# Fitting a minibinder to a Rieske protein

The binder covers a surface made mostly of loops: a patch built around a proline and a methionine, an extended stretch with exposed backbone, and an acidic tail ending in phenylalanine. The target is a Rieske (2Fe-2S) protein from the TACK group, possibly just one domain of it, and the binder has 83 residues. All structures and binding effects here are computed, and none has been measured.

Target sequence: MSDSEGYIPLIDEEELEEGKMKAIRVEGKPVLFIKQNGKIYVIDDRCPHMGCKFSGGSLDGNAIICPCHEWRFSLESGEYEEDSNYVLITYPFKVVGGKIWIKLEEDF

Starting binder: NEVFAALRRALDAGLRFEARRSSSGLSLRFSVGDARFKIFEERGRIIVEYASERMRFPGRMRFVVHDPALRRRLLRALEEAAQ

Each trial makes changes to the binder and is compared with the baseline, the best design up to that point.

## The strands and the target's tail

What is the verdict on S23V/R29K/F63W? S23 grazes target K103, R29 hydrogen-bonds to the backbone of target D107 and rests on F108, and F63 lies against target N85 and Y86. The prediction is strongly detrimental. No reliable bound structure emerges, and the loss cannot be assigned to any one change.

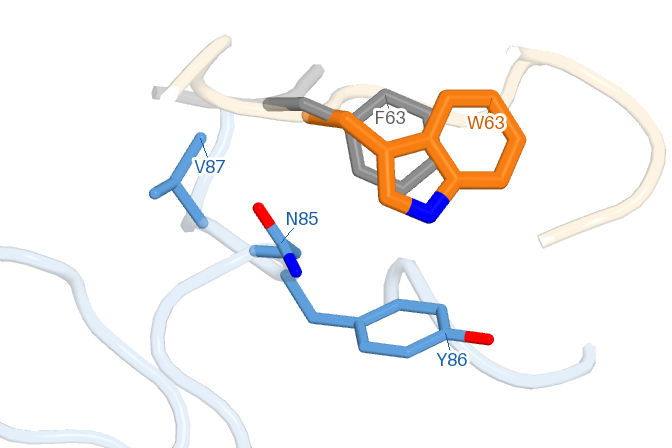
F63W beside target N85, Y86 and V87, with the old side chain in gray, the new one in orange and target residues in blue. These views use one predicted model apiece and draw its polar contacts as dashes; the description keeps to bonds found in a majority of the models.

Does E49D leave predicted binding unchanged? E49, on the fourth strand, lies against target F108. No, predicted binding goes up, and E49D enters the baseline. The shorter aspartate keeps that contact, though it sits near the like charge of target E105. Binder R29 forms a salt bridge with target E106 and binder R36 bonds to the F108 backbone, while backbone bonds to target D107 and E106 disappear. The gain may come from this resettling of the tail.

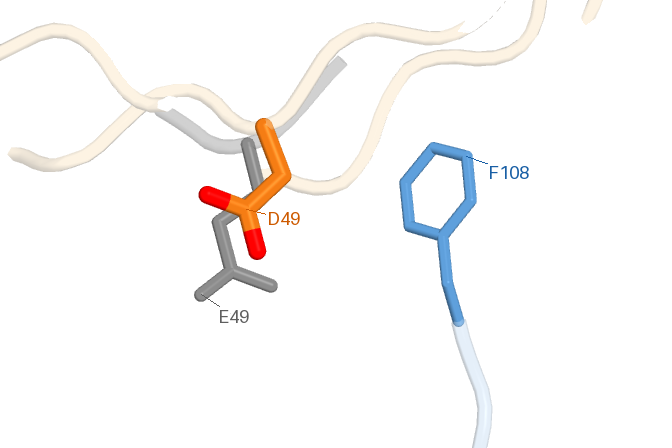
E49D beside target F108.

Is the binder predicted to bind better with R62A? R62, on the fifth strand, pairs backbone to backbone with target V87, lies across V87 and I89, and forms a salt bridge with target E105. No, it is predicted to bind far worse. Alanine keeps the backbone pairing and the I89 contact but loses the V87 packing and the salt bridge. Arginine probably serves twice here, covering nonpolar surface with its stem and meeting an acid with its tip.

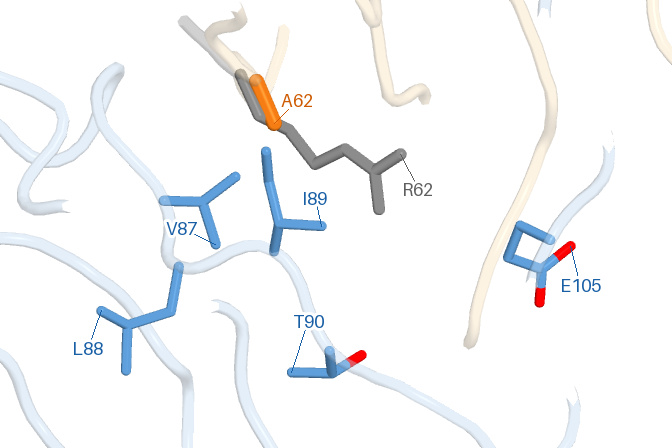
R62A with target V87, I89 and E105.

## The loop and its neighboring strands

What is the verdict on R56P? R56 sits in the loop before the fifth strand and has no lasting contact with the target. The prediction is beneficial, and R56P joins the baseline. Proline settles against target M50, although binder R36 loses its bond to the F108 backbone. The nonpolar ring suits methionine, and its restricted backbone may also steady the loop.

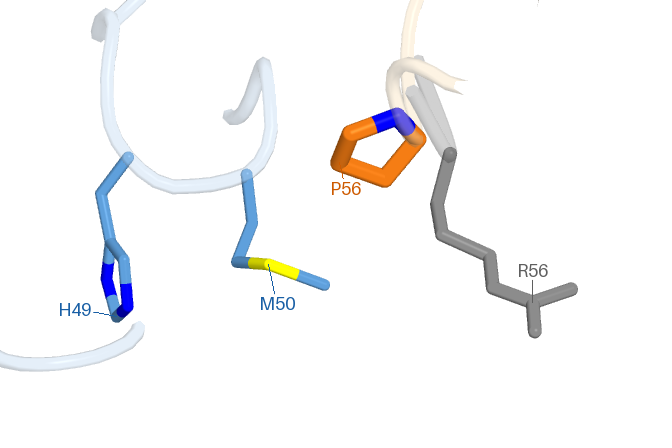
R56P beside target H49 and M50.

Does D49T leave predicted binding unchanged? D49 touches target F108 and lies close to E105. No, predicted binding drops sharply, with no trustworthy placement of the binder. Removing an acid near another acid might seem helpful, so the contacts do not explain this. The carboxylate, shared by aspartate and the original glutamate, may help organize nearby basic side chains of the binder.

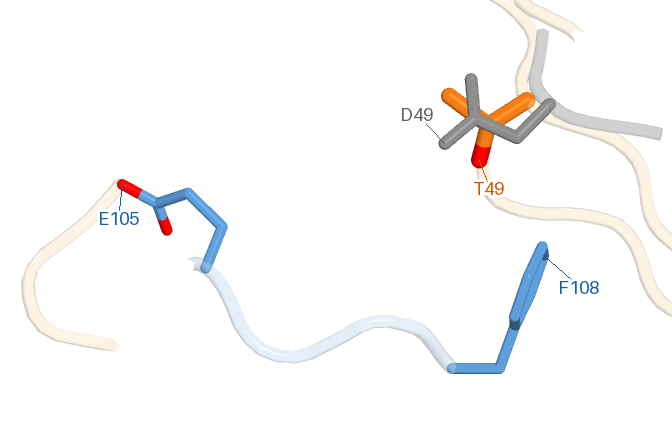
D49T with target E105 and F108.

Is the binder expected to bind better with R60V? R60, in the loop, lies against target I89 and F108 and forms a salt bridge with E105. No, predicted binding is about the same, and the baseline keeps arginine. Valine preserves the nonpolar contacts without the salt bridge, suggesting that positive charge is dispensable at this position.

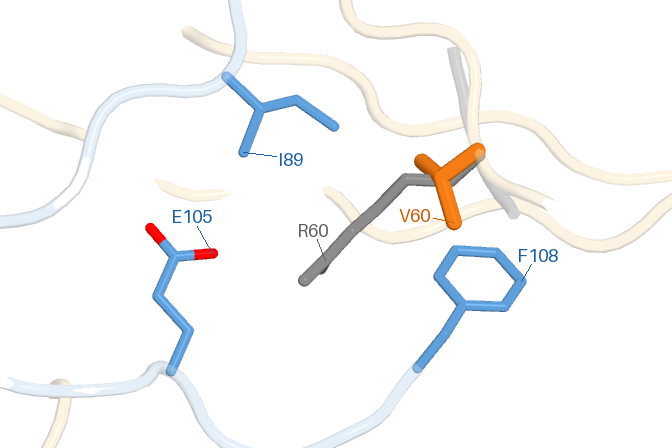
R60V with target I89, E105 and F108.

What is the verdict on F4Q/F37R/A51V? F4, in the first helix, rests on target N85, while F37 brushes target F108 and A51 sits against it. The prediction is strongly detrimental. The model finds no dependable complex. Replacing the aromatic residues could weaken the binder's fold, or valine could crowd F108, but the trial cannot separate these possibilities.

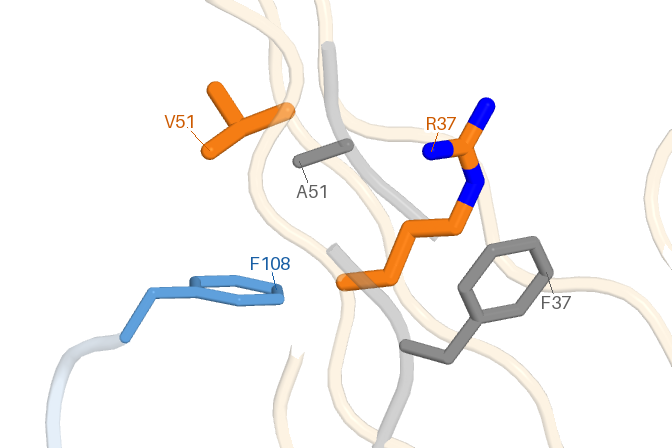
A51V and F37R near target F108.

Does R36V/P58Q/R60I leave predicted binding unchanged? R36 touches target F108, the P58 backbone bonds to target R46, and R60 meets target I89, F108 and E105. No, predicted binding goes down. The new residues keep those contacts except for the E105 salt bridge. Elsewhere, binder F57 shifts from target P48 toward C52, and bonds to target K103 and S77 vanish. Since R60V tolerates losing the same salt bridge, a shifted fit seems the likelier cause.

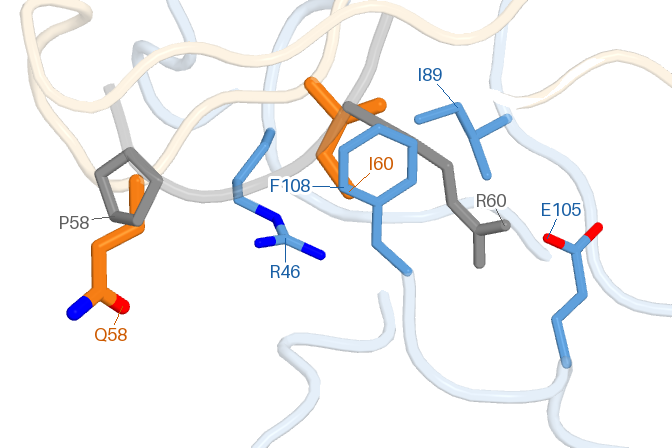
R60I and P58Q with target R46, I89, E105 and F108.

Is the binder predicted to bind better with F37W/R62A/H66L? F37 skims target F108, R62 engages target V87, I89 and E105, and H66 hydrogen-bonds to target E79 and S84 while touching N85. No, it is predicted to bind far worse. No convincing binding arrangement appears. R62A is already very costly alone, so little can be learned about the other changes.

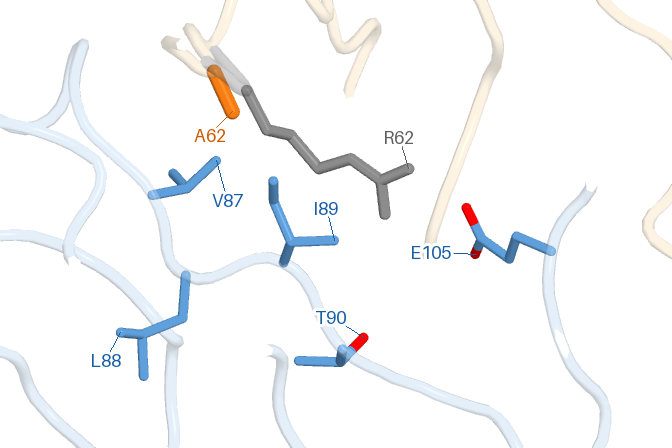
R62A shown against target V87, I89 and E105.

## The fifth strand and the surfaces beside it

What is the verdict on R62W? R62 covers target V87 and I89 and reaches E105. The prediction is detrimental. Tryptophan retains the backbone pairing and the packing but cannot make the salt bridge, and the binder's loop loses contacts with target M50 and, through F57, P48. The penalty is smaller than for alanine, which suggests that bulk replaces only part of what arginine provides.

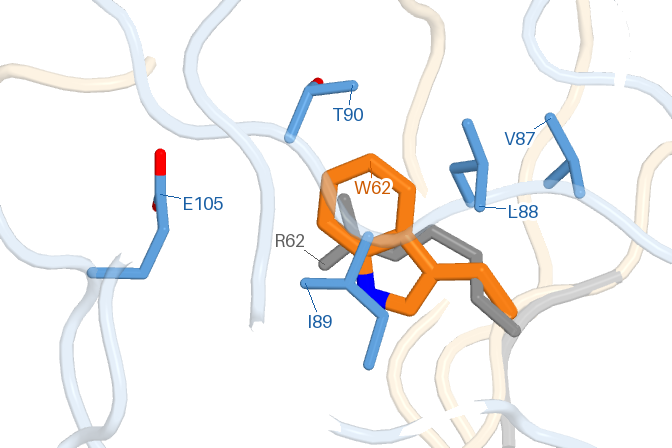
R62W with target V87, I89 and E105.

Does F57G leave predicted binding unchanged? F57 extends from the loop over target P48, M50 and G51. No, predicted binding goes down. Glycine only grazes M50 and G51, and a gained contact between binder M61 and target Y86 does not compensate. This patch appears to favor a broad ring, and glycine may also loosen the loop.

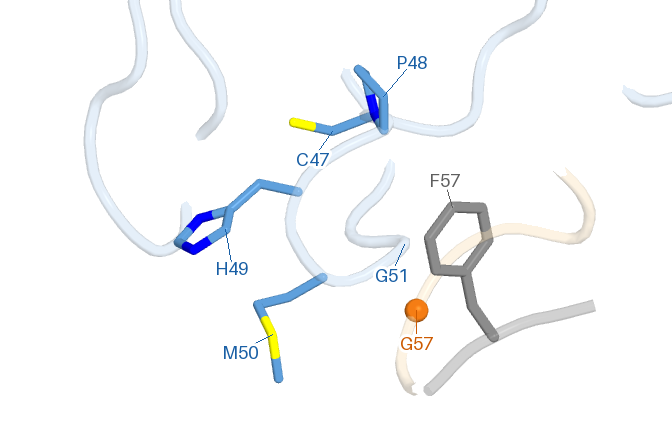
F57G beside target P48, M50 and G51.

Is the binder expected to bind better with F40Y/R62N/H66Y? F40 lightly touches target E105, R62 spans target V87, I89 and E105, and H66 bonds to target E79 and S84. No, predicted binding is far worse. The binder has no reliable position on the target. Asparagine lacks arginine's reach and charge, a plausible contributor, though none of these changes is tested alone.

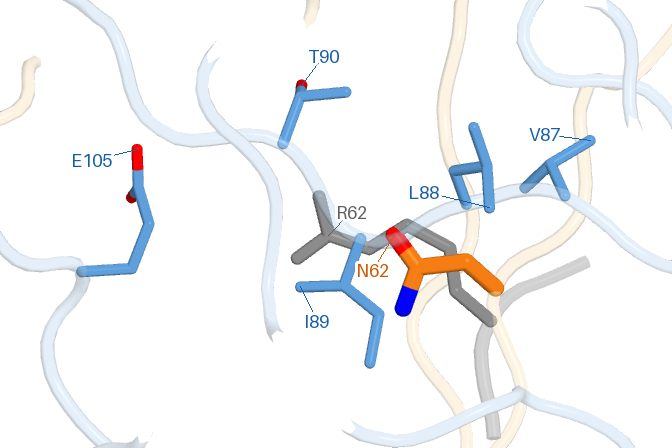
R62N with target V87, I89 and E105.

What is the verdict on R29M? In the current baseline, R29 on the second strand only brushes target D107 and F108. The prediction is neutral, so R29 stays. Methionine rests on F108, and binder S23 and R36 gain hydrogen bonds to target K103 and the F108 backbone. Extra contacts in this area evidently need not improve the prediction.

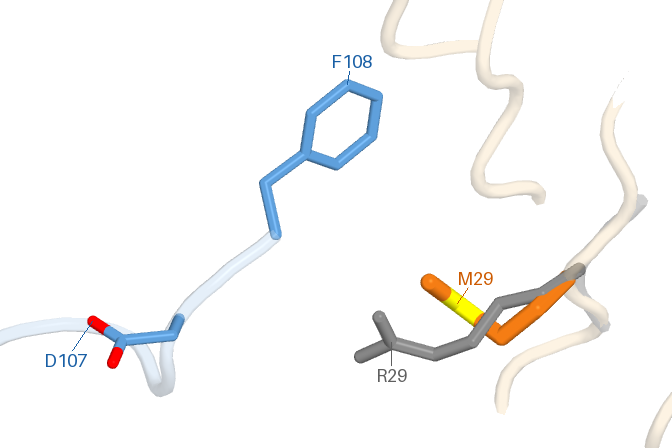
R29M near target D107 and F108.

Does E42R/F57Y/R60P leave predicted binding unchanged? E42, on the third strand, has no persistent target contact. F57 covers target P48, M50 and G51, and R60 meets target I89, F108 and E105. No, predicted binding goes up, and all three changes enter the baseline.

R42 forms a salt bridge with target E105, Y57 keeps the ring contacts and adds a hydrogen bond to the target P48 backbone, and P60 retains only F108. Binder K38 gains a salt bridge with target E106, while binder S23 and P58 lose their backbone bonds to the target. Turning an acid into a base should suit the acidic tail, and R42 may take over the role of R60, but the credit belongs to the set.

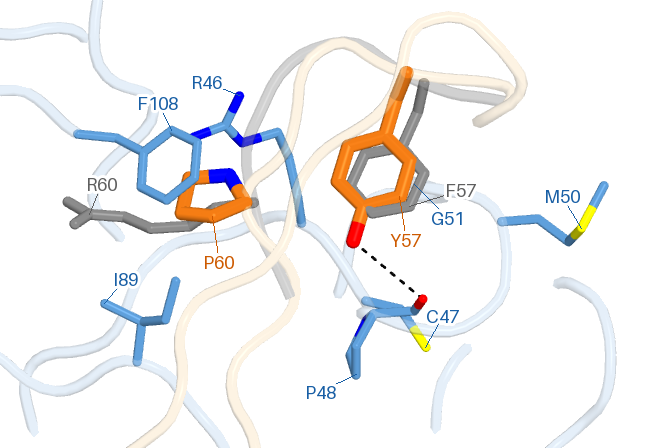
F57Y and R60P with target P48, M50, G51, I89 and F108.

Is the binder predicted to bind better with R62D? R62 still lies over target V87 and I89 and pairs with E105. No, it is predicted to bind far worse, and no credible complex forms. Aspartate is probably too short to cover the nonpolar residues, and it brings negative charge toward E105.

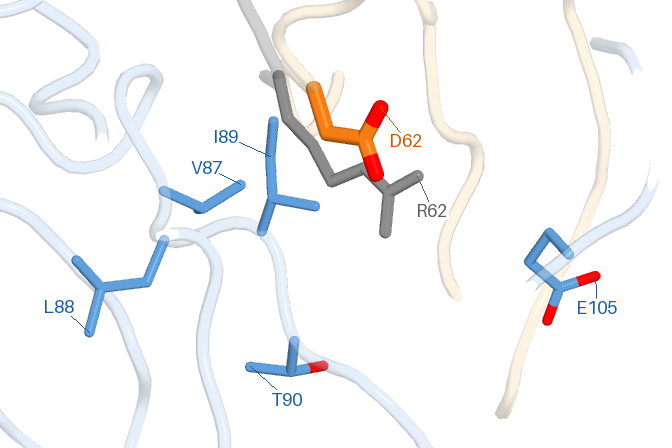
R62D with target V87, I89 and E105.

## The loop and the rim of the interface

What is the verdict on R20S/Y57F/H66R? R20 grazes target E106, Y57 covers the target's M50 patch and bonds to the P48 backbone, and H66 bonds to target E79 and S84 and touches N85. The prediction is detrimental. S20 has no lasting contact, and F57 keeps the packing without the hydrogen bond. R66 holds S84 and forms a salt bridge with E79, but binder R45 loses its own bridge to E79, and both R66 and binder V64 lack the former packing on N85. The missing hydroxyl or the rearrangement at position 66 could be responsible.

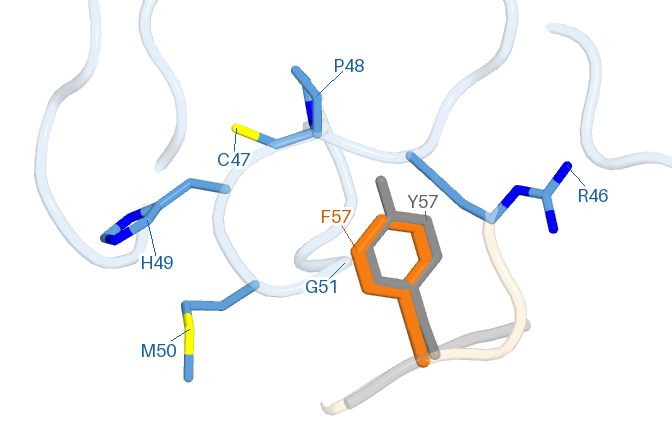
Y57F beside target P48, M50 and G51.

Does P60D leave predicted binding unchanged? P60 rests against target F108. No, predicted binding falls steeply. Aspartate still touches F108, and the binder even gains contacts elsewhere, so the contacts alone do not explain the drop. Since arginine and valine are both tolerated here, a likely cause is negative charge beside a phenyl ring and an acidic tail.

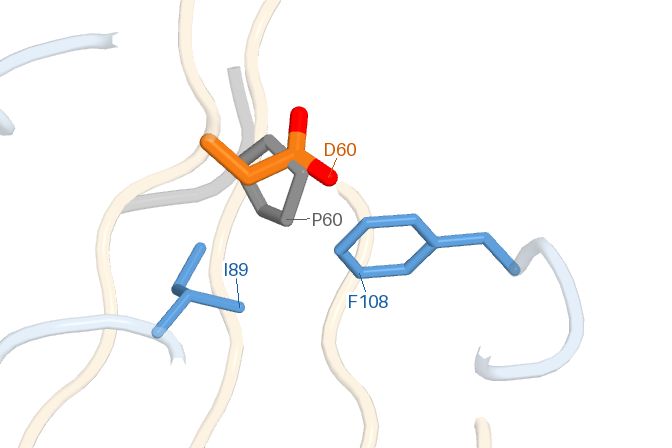
P60D with target I89 and F108.

Is the binder expected to bind better with R36F/A51L/P56W? R36 and A51 both touch target F108, and P56 touches target M50. No, it is predicted to bind worse. Each replacement keeps its partner, and binder M61 gains target Y86. Crowding or a less rigid loop is possible, but the contacts reveal no clear cause.

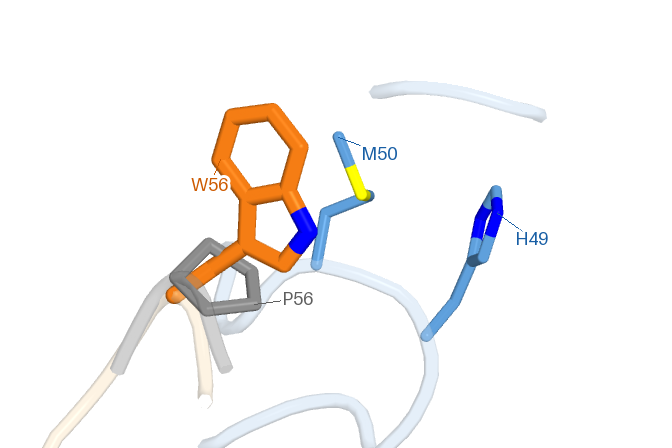
P56W beside target H49 and M50.

What is the verdict on R20H? R20, on the first strand, makes only glancing contact with target E106. The prediction is neutral, and the baseline keeps R20. Histidine makes no steady contact, and binder R45 loses its salt bridge with target E79. Neither interaction appears to contribute much.

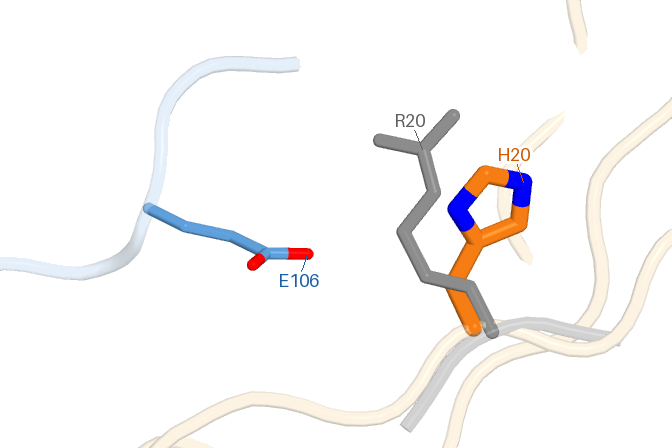
R20H near target E106.

## What this target wants from a binder

The best design carries E42R/E49D/R56P/F57Y/R60P. It is predicted to bind far better than the starting binder, and its interface is modelled with confidence.

Final binder: NEVFAALRRALDAGLRFEARRSSSGLSLRFSVGDARFKIFERRGRIIVDYASERMPYPGPMRFVVHDPALRRRLLRALEEAAQ

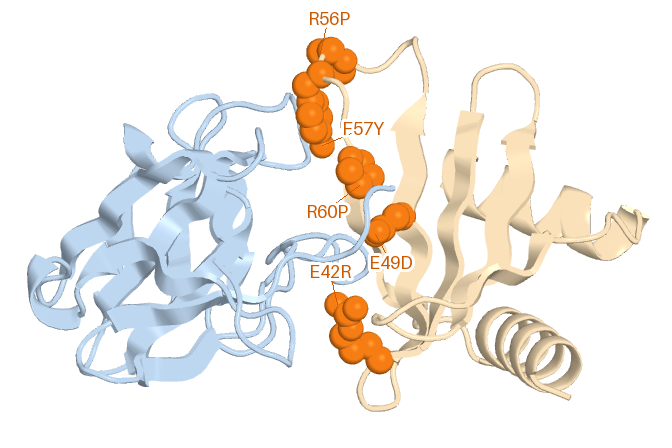
The whole final complex, with the target in pale blue, the binder in pale orange and side chains that differ from the start as orange spheres.

The predictions favor a binder strand that pairs with the target backbone, through binder R62 to target V87 and binder V64 to target N85. Position 62 favors arginine, which is long enough to cover target V87 and I89 and charged to meet E105. Alanine, tryptophan and aspartate all fare worse. Binder F63 and H66 extend this contact toward target Y86, S84 and E79, although they are only ever changed in combination.

Over target P48, M50 and G51, the predictions favor proline at binder position 56 and an aromatic ring at 57. Tyrosine adds a hydrogen bond to the target backbone, though its separate benefit is unproven.

At the target's tail, the best model surrounds F108 with binder R36, K38, D49, A51 and P60, and meets E105 and E106 with the basic binder residues R29, K38, R42 and R62. Position 49 is the exception to charge matching, with aspartate favored over glutamate and strongly over threonine. Binder positions 20 and 29 appear more forgiving.

The predictions argue against acids at binder positions 60 and 62, against removing the ring at 57, and against assuming that larger side chains around target F108 and M50 will give a better fit.